# Fitting a nanobody to a mixed surface on a GFA family protein

The site on this target, a GFA family protein from Gammaproteobacteria, posed a problem of mixed chemistry. Aromatic and aliphatic side chains lay beside loops carrying both positive and negative charges and exposed backbone groups. A binder had to cover the greasy parts without stranding polar atoms away from water. All structures and binding effects described here were computed, and none was measured.

Target sequence: MKPRHKGSCLCGKVHYEITGECQSLYLCHCHRCQKGSGSVHGANLFAQDASLTWIQGAASVTTYHHPGTLHVRSFCRHCGSALPSVDDRSGWVTVPAGSLDTPVPISVTAKIFTASRGEWVKSADEAPSFDALPQSEGQ

Starting binder, a 117-residue nanobody: QVQLQESGGGLVEAGGSLRLSCLGSGLVSRLSFTGWFRQAPGKEREFVASIVRSSGRLNYADSVKGRFTISRDNAKNTVYLQMSSLKPEDTAVYYCAGYIEAVREVWGQGTQVTVSS

Here is the predicted structure of the unmutated complex.
């Protein structure tokens, strides 16, 4: 029996299911993944020979093909949340790990393209940590 | 690392045939698919054909279906594009490309195909 993974967008208009195994989870620091996430890296699961089903809201999914490349991004047109993409040319399903509602099924395989990591990230580990919002006094 | 190199381009009359080759070197076992793309002057690069490594599934753009055939020879690390019934609108630079584990695309340098009327 093949594993099932479920996810959704922030506004709840799109719900999806992935049936099949995920082979890898990459934290990708390349420029395209930085632009796509608005952050340090993308966090993408890759599932070959898996199937993607839009349980709800398929009409609200927008897919962008970056010209001159093989790069594809899908997102909810209402709230902007990243959503899975299928590229029939390659046979891959790509799943943004943060879009899953069920547990992320595998550990991080690797951090890749770290040479492209933004300079501002170098001091991130030096920043103070808080379990919630920082407090001005008393802790 | 993976490198892709095209060959087999040239000048051919309309209605003719040509076979392009895409030779892979390096860790070619990491390619999840290999495909052909083309770019005519002043136009965006467009998909032509692909073969998925794991399943062998073939995909073709509508504009080339029935005229072009993609195939591969794993012993030679080579993917072929057999082009038949060529038309002047097939004139373009043809690129071989693939995904390394669906993460990073790799492109060849391109080979010119010119179809005279």
């Amino acid at each position: 029996m093949k594993p099932r993974h479920k996810g959704s967008c922030l506004c709840g208009k799109v719900h999806y299911e992935i049936t099949g195994e995920c082979q890898s989870l990459y934290l990708c620091h390349c420029h395209r993944c930085q632009k796509g996430s608005g952050s340090v890296h993308g966090a993408n699961l890759f599932a070959q020979d898996a199937s993607l089903t839009w349980i709800q809201g398929a009409a609200s999914v927008t897919t962008y093909h970056h010209p001159g490349t093989l790069h594809v991004r899908s997102f909810c047109r209402h709230c902007g949340s990243a959503l899975p993409s299928v590229d029939d040319r390659s046979g891959w399903v790509t799943v943004p790990a943060g879009s899953l509602d069920t547990p992320v099924p595998i550990s991080v395989t690797a951090k890749i393209f770290t040479a492209s990591r933004g300079e501002w990230v170098k001091s991130a580990d030096e920043a103070p940590s808080f379990d919630a919002l920082p407090q001005s006094e008393g802790q | 690392q993976v490198q892709l190199q095209e060959s087999g381009g040239g000048l051919v009359e309309a209605g003719g045939s040509l076979r392009l080759s895409c030779l892979g070197s390096g860790l070619v076992s990491r390619l999840s698919f290999t495909g052909w793309f083309r770019q005519a002057p002043g136009k965006e690069r467009e998909f032509v054909a692909s073969i998925v490594r794991s399943s062998g599934r073939l995909n073709y753009a509508d504009s080339v279906k029935g005229r072009f055939t993609i195939s591969r020879d794993n012993a030679k690390n080579t993917v072929y594009l057999q082009m038949s019934s060529l038309k002047p609108e097939d004139t373009a630079v043809y690129y071989c490309a693939g995904y390394i584990e669906a993460v990073r695309e790799v492109w060849g340098q391109g080979t010119q195909v010119t179809v005279s009327s």

Residues are numbered sequentially along each chain, not by an antibody scheme. Each design was made from, and compared with, the best one so far, called the working design.

## Design 1: A102F, V103K and E105Y

All three changes fell in the binder's CDR3. Ala102 had packed against the target's Phe46 and Trp92, and Val103 against its Tyr26, Phe46 and Ile112. Glu105 had formed a salt bridge with target Arg32, rested on Thr69 and Leu70, and hydrogen-bonded to the Leu70 backbone.

The result was a large predicted loss, with no reliable binding geometry, and the starting sequence stayed. Crowding at 102, a charge in a hydrophobic patch at 103 and removal of the salt bridge were all plausible causes.

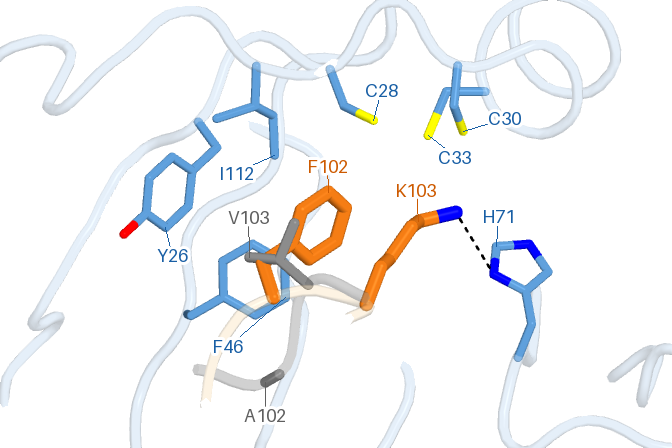
V103K and A102F near target Tyr26, Phe46, His71 and Ile112, with old side chains gray, new ones orange and target residues blue. In every panel, a dashed line is a polar contact in that particular model; a bond that most other predictions lack is treated as absent in the text.

## Design 2: E101F and A102L

In CDR3, Glu101 had hydrogen-bonded to the target's Tyr26, while Ala102 lay against Phe46 and Trp92.

This pair was predicted to impair binding and was dropped. The model could not place the binder with confidence. Phenylalanine could not supply the hydrogen bond, and leucine may have been too bulky, but their effects were not separated.

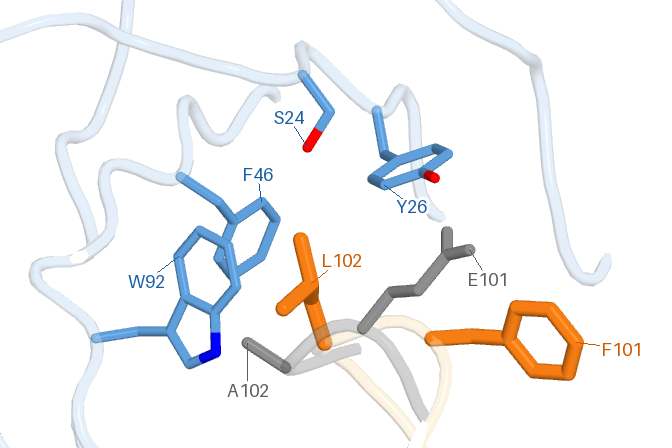
A102L and E101F with target Ser24, Tyr26, Phe46 and Trp92.

## Design 3: N59D, G98A and E101D

Asn59 in CDR2 had hydrogen-bonded to the backbone of target Asp88. In CDR3, Gly98 had only grazed the target's Leu70, and Glu101 had bonded to Tyr26.

The variant was expected to be a weaker binder and was set aside. Its position on the target was uncertain. An aspartate at 59 might have been repelled by Asp88, and one at 101 might have fallen short of Tyr26; the added methyl at 98 could not be cleared either.

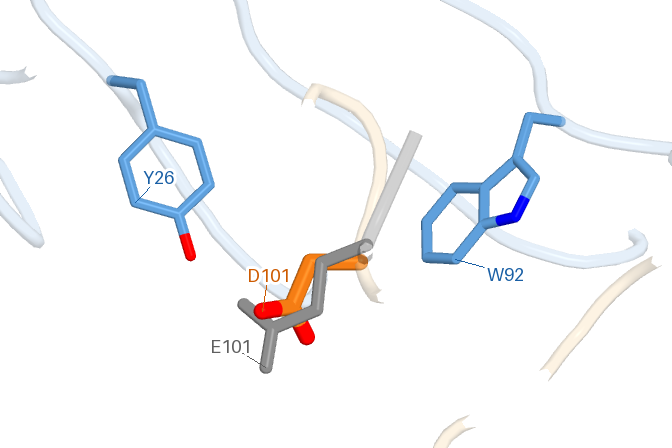
E101D beside target Tyr26 and Trp92.

## Design 4: F33L and R104Y

Phe33 in CDR1 had packed on the target's Leu70, Arg89 and Ser90. Arg104 in CDR3 had made no lasting contact.

Predicted binding was essentially unchanged, so neither change was kept. Leu33 retained the same partners, and Tyr104 reached target Phe113. In the binder's framework, Phe37 gained contact with Gly68 and Thr69. Binder Asn59 also settled against Arg89, while Glu105 stopped packing on Leu70. The aromatic ring at 33 appeared dispensable, though the two changes could have offset each other.

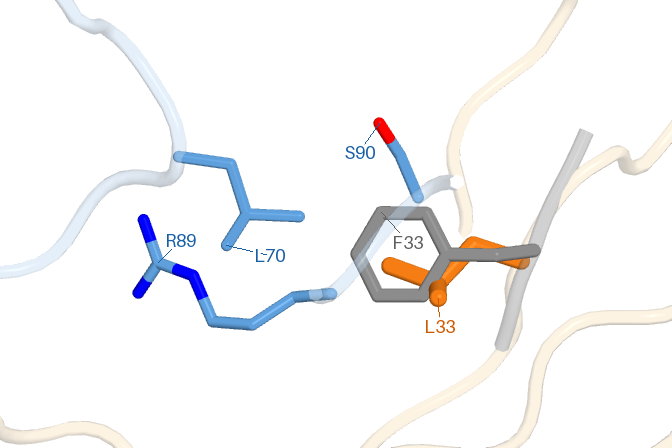
F33L with target Leu70, Arg89 and Ser90.

## Design 5: E101Q and V103L

These CDR3 changes replaced Glu101, the partner of target Tyr26, and Val103, which had sat against Tyr26, Phe46 and Ile112.

Neither a gain nor a loss was predicted, and the starting sequence remained the working design. Gln101 only brushed Tyr26, Phe46 and Trp92, whereas Leu103 kept the valine's contacts. The patch seemed to accept a slightly larger aliphatic group, and the hydrogen bond from 101 did not appear essential in this pairing.

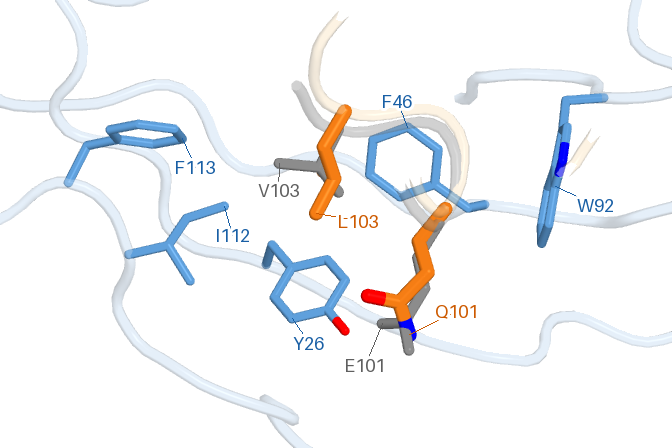
V103L and E101Q among target Tyr26, Phe46, Trp92, Ile112 and Phe113.

## Design 6: V28T, S54R and Y99L

Val28 in CDR1 had no regular partner on the target. Ser54 in CDR2 had hydrogen-bonded to target Gln48, and Tyr99 in CDR3 had packed on Leu70 and bonded to its backbone.

Together the changes were predicted to boost binding, and this became the working design. Thr28 stayed out of contact, Arg54 only skimmed Gln48, and Leu99 packed on Leu70 without the hydrogen bond. The binder's Arg57 gained a salt bridge with target Asp49. Leucine against leucine may have made a better fit, or added positive charge may have suited the acidic loop, but no single change could be credited.

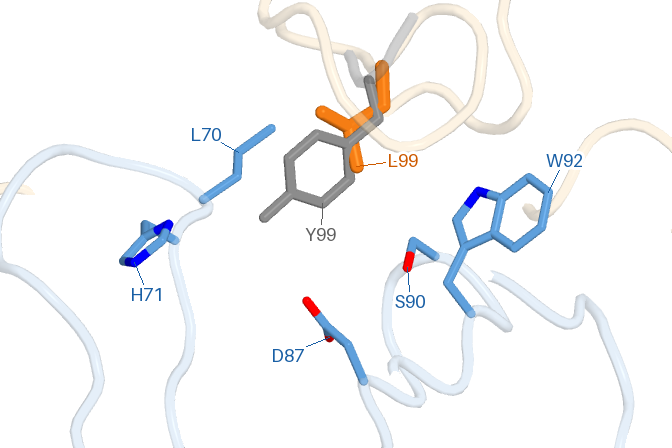
Y99L with target Leu70, His71, Ser90 and Trp92.

## Design 7: S50A and A102V

Ser50 in CDR2 had rested on target Arg89 and hydrogen-bonded to its backbone. Ala102 in CDR3 had packed on Phe46 and Trp92.

Binding was predicted to diminish sharply, and both changes were discarded. Ala50 lost the hydrogen bond and nearly all contact with Arg89. Val102 kept its aromatic neighbors, but the bond from binder Ser32 to Trp92 disappeared, as did the bridge from binder Arg57 to Asp49. The missing hydroxyl may have loosened CDR2, or the branched valine may have wedged the surfaces apart.

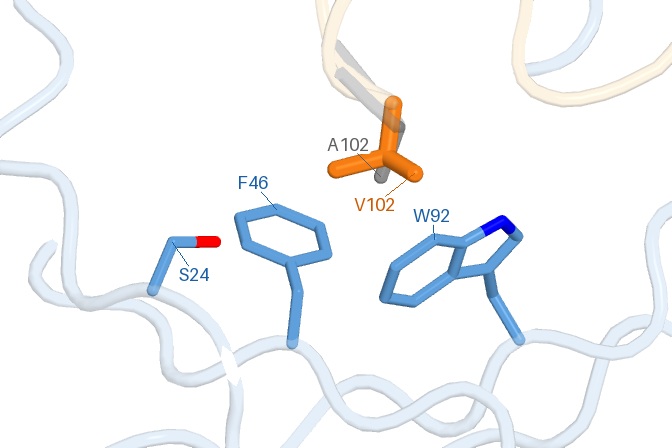
A102V against target Ser24, Phe46 and Trp92.

## Design 8: V52I

Val52 in CDR2 had packed on the target's Ser90.

This lone change gave a predicted gain and was carried forward. Ile52 touched the same residue, so no new partner explained the result. Its extra carbon probably filled the space beside that loop more completely while preserving valine's branched shape.

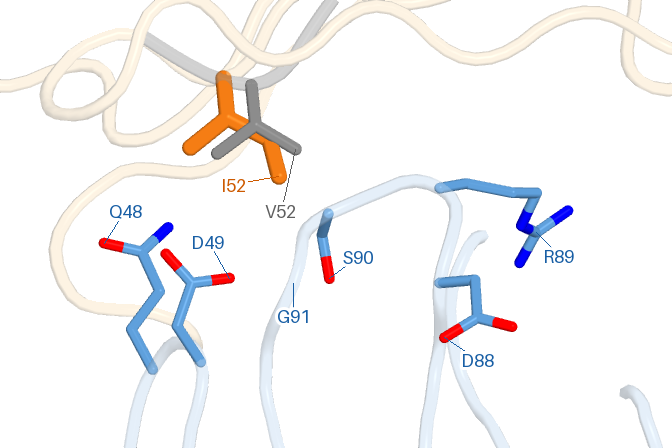
V52I near target Gln48, Asp88, Arg89, Ser90 and Gly91.

## Design 9: S55N

Ser55 in CDR2 had been at the fringe of contact with target Asp49.

The prediction stayed about level, and serine was retained. Asn55 did form a hydrogen bond to Asp49. Such a bond may have done little more than replace one that the carboxylate already made with water.

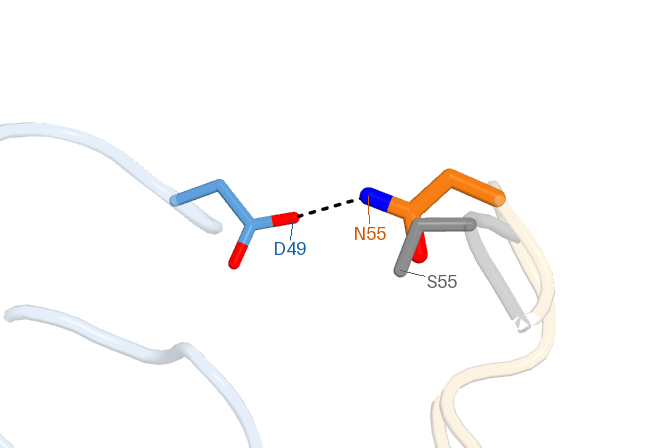
S55N beside target Asp49.

## Design 10: R57F

Arg57 in CDR2 had formed a salt bridge with the target's Asp49.

The substitution was predicted to impair binding, so arginine stayed. Phe57 found no stable contact. The binder's Arg54 took over the bridge to Asp49, and its framework Arg45 packed on Gly68, but these did not compensate. A cationic side chain apparently suited the neighborhood of target Asp49 and Asp88 better than a hydrophobic ring.

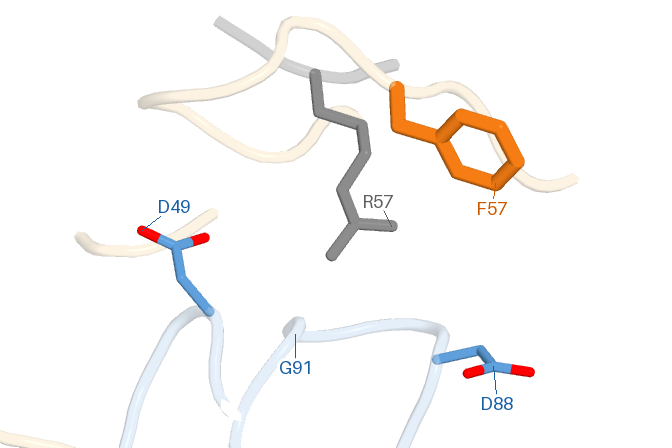
R57F with target Asp49, Asp88 and Gly91.

## Design 11: S55K, V103Y and E105W

Ser55 in CDR2 had lightly touched target Asp49. In CDR3, Val103 had packed on Tyr26, Phe46 and Ile112, while Glu105 had engaged Arg32, Thr69 and Leu70.

This was expected to be a much weaker binder and went no further. No dependable arrangement of the complex emerged. The two large rings may have overfilled the CDR3 interface, and tryptophan could not replace the salt bridge. The lysine's contribution remained unknown.

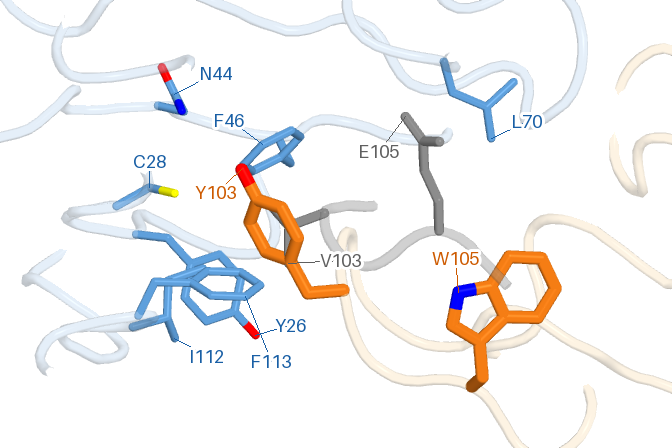
V103Y and E105W near target Tyr26, Phe46, Leu70, Ile112 and Phe113.

## Design 12: F33W, N59E and L99Y

Phe33 in CDR1 had packed on target Leu70 and Ser90, and Leu99 in CDR3 on Leu70. Asn59 in CDR2 had bonded to the Asp88 backbone.

A large predicted loss left the working design as it was. Trp33 kept its packing and added a hydrogen bond to the Arg89 backbone, and Tyr99 touched Leu70 and Trp92. Glu59, however, scarcely reached Asp88 or Arg89. Elsewhere in the binder, Arg54 packed on Gln48, Trp107 left Leu70, and Arg104 came close to the like-charged target Arg32. Crowding around Leu70 or an acid near Asp88 could have outweighed the added contacts.

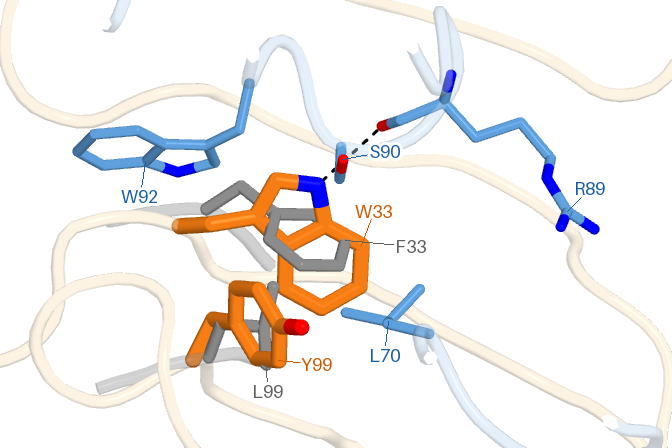
F33W and L99Y with target Leu70, Arg89, Ser90 and Trp92.

## Design 13: F33Y

This change added a hydroxyl to Phe33, the CDR1 residue that had lain against target Leu70 and Ser90.

On its own it was predicted to diminish binding greatly, and it was rejected. Tyr33 packed on Leu70, Arg89 and Ser90, so lost contacts were not the explanation. The hydroxyl formed no hydrogen bond to the target and may have been buried without a partner, or simply lacked room.

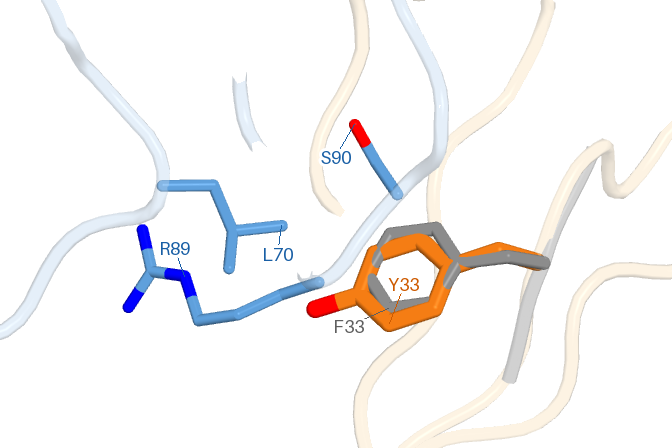
F33Y against target Leu70, Arg89 and Ser90.

## Design 14: N59R, L99R and E105M

Asn59 in CDR2 had bonded to the backbone of target Asp88. In CDR3, Leu99 had packed on Leu70, and Glu105 had paired with Arg32 while contacting Thr69 and Leu70.

The combination brought a large predicted loss and was not adopted. The model offered no trustworthy placement of the binder. Adding two arginines and removing an acid may have been unfavorable near target Arg32 and Arg89, and position 99 now put a charge beside hydrophobic Leu70.

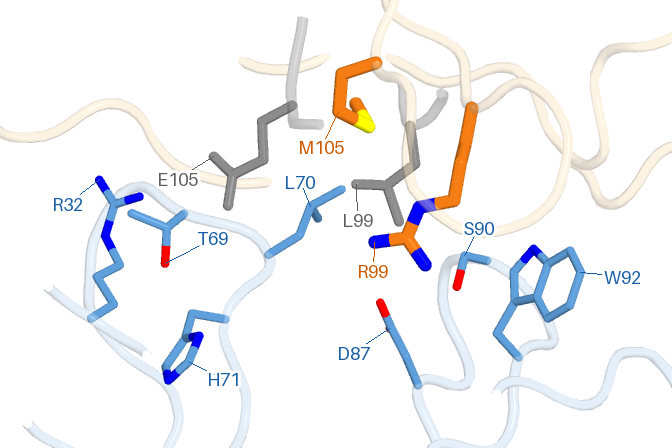
E105M and L99R near target Arg32, Thr69, Leu70, His71 and Trp92.

## Design 15: F33L and R53W

Phe33 in CDR1 had packed on target Leu70 and Ser90, while Arg53 in CDR2 had no persistent contact.

The pair was predicted to improve binding and became the working design. Leu33 kept both partners, and Trp53 remained off the target. In the binder's framework, Phe37 gained Gly68 and Thr69, Arg45 made a backbone-to-backbone hydrogen bond with Gly68, and Trp107 lost contact with Leu70. Phe37 had gained the same contacts in Design 4, suggesting that a smaller residue at 33 let this target loop settle against the framework. That earlier design had shown no predicted gain, however, so leucine alone could not be credited.

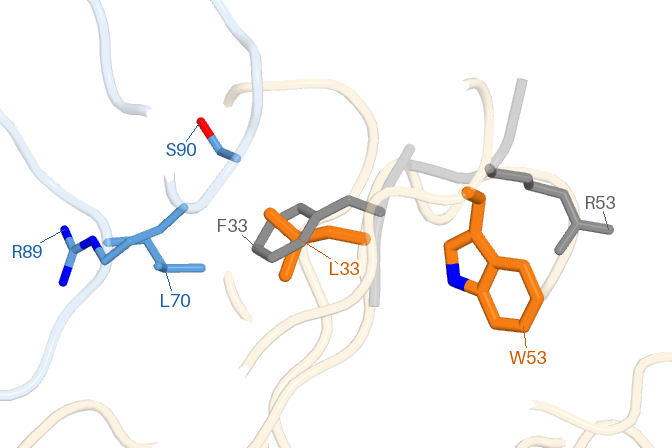
F33L beside target Leu70, Arg89 and Ser90.

## The overall best design

Design 15 was the best, carrying V28T, F33L, V52I, R53W, S54R and Y99L. It was expected to be a much stronger binder than the starting nanobody, and its interface was modelled with confidence. In that model the binder's Arg54, rather than Arg57, bridged to target Asp49, and its Arg104 packed on Phe113.

Final sequence: QVQLQESGGGLVEAGGSLRLSCLGSGLTSRLSLTGWFRQAPGKEREFVASIIWRSGRLNYADSVKGRFTISRDNAKNTVYLQMSSLKPEDTAVYYCAGLIEAVREVWGQGTQVTVSS

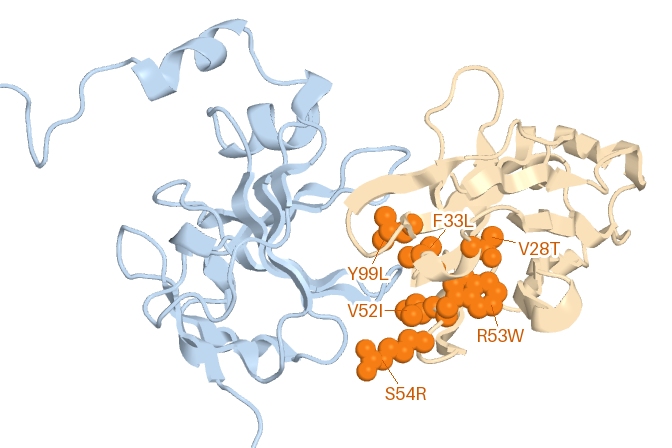
The whole final complex, with the target pale blue, the binder pale orange and side chains that differ from the start as orange spheres.

## What this target wanted from a binder

Around target Leu70, the predictions favored compact hydrophobic side chains: leucine at binder positions 33 and 99, supported by Phe37. Tyrosine at 33 was the clearest thing to avoid, and tryptophan there was also suspect.

On the target's Tyr26, Phe46, Trp92 and Ile112, they favored alanine at binder position 102 and valine or leucine at 103, with Ser32 bonding to Trp92 and glutamate or glutamine at 101. Every design that enlarged 102, put lysine or tyrosine at 103, or removed Glu105 from opposite target Arg32 was a predicted loss, although none tested those changes alone.

Along target Asp88 to Ser90, the predictions favored isoleucine at binder position 52 and keeping Ser50 and Asn59 as backbone hydrogen-bond partners; charged replacements at 59 appeared only in predicted losses. Near target Asp49, they favored arginine over phenylalanine at 57, and the best design also had arginine at 54. Extra contacts did not by themselves bring a predicted gain; matching size and charge appeared to matter more.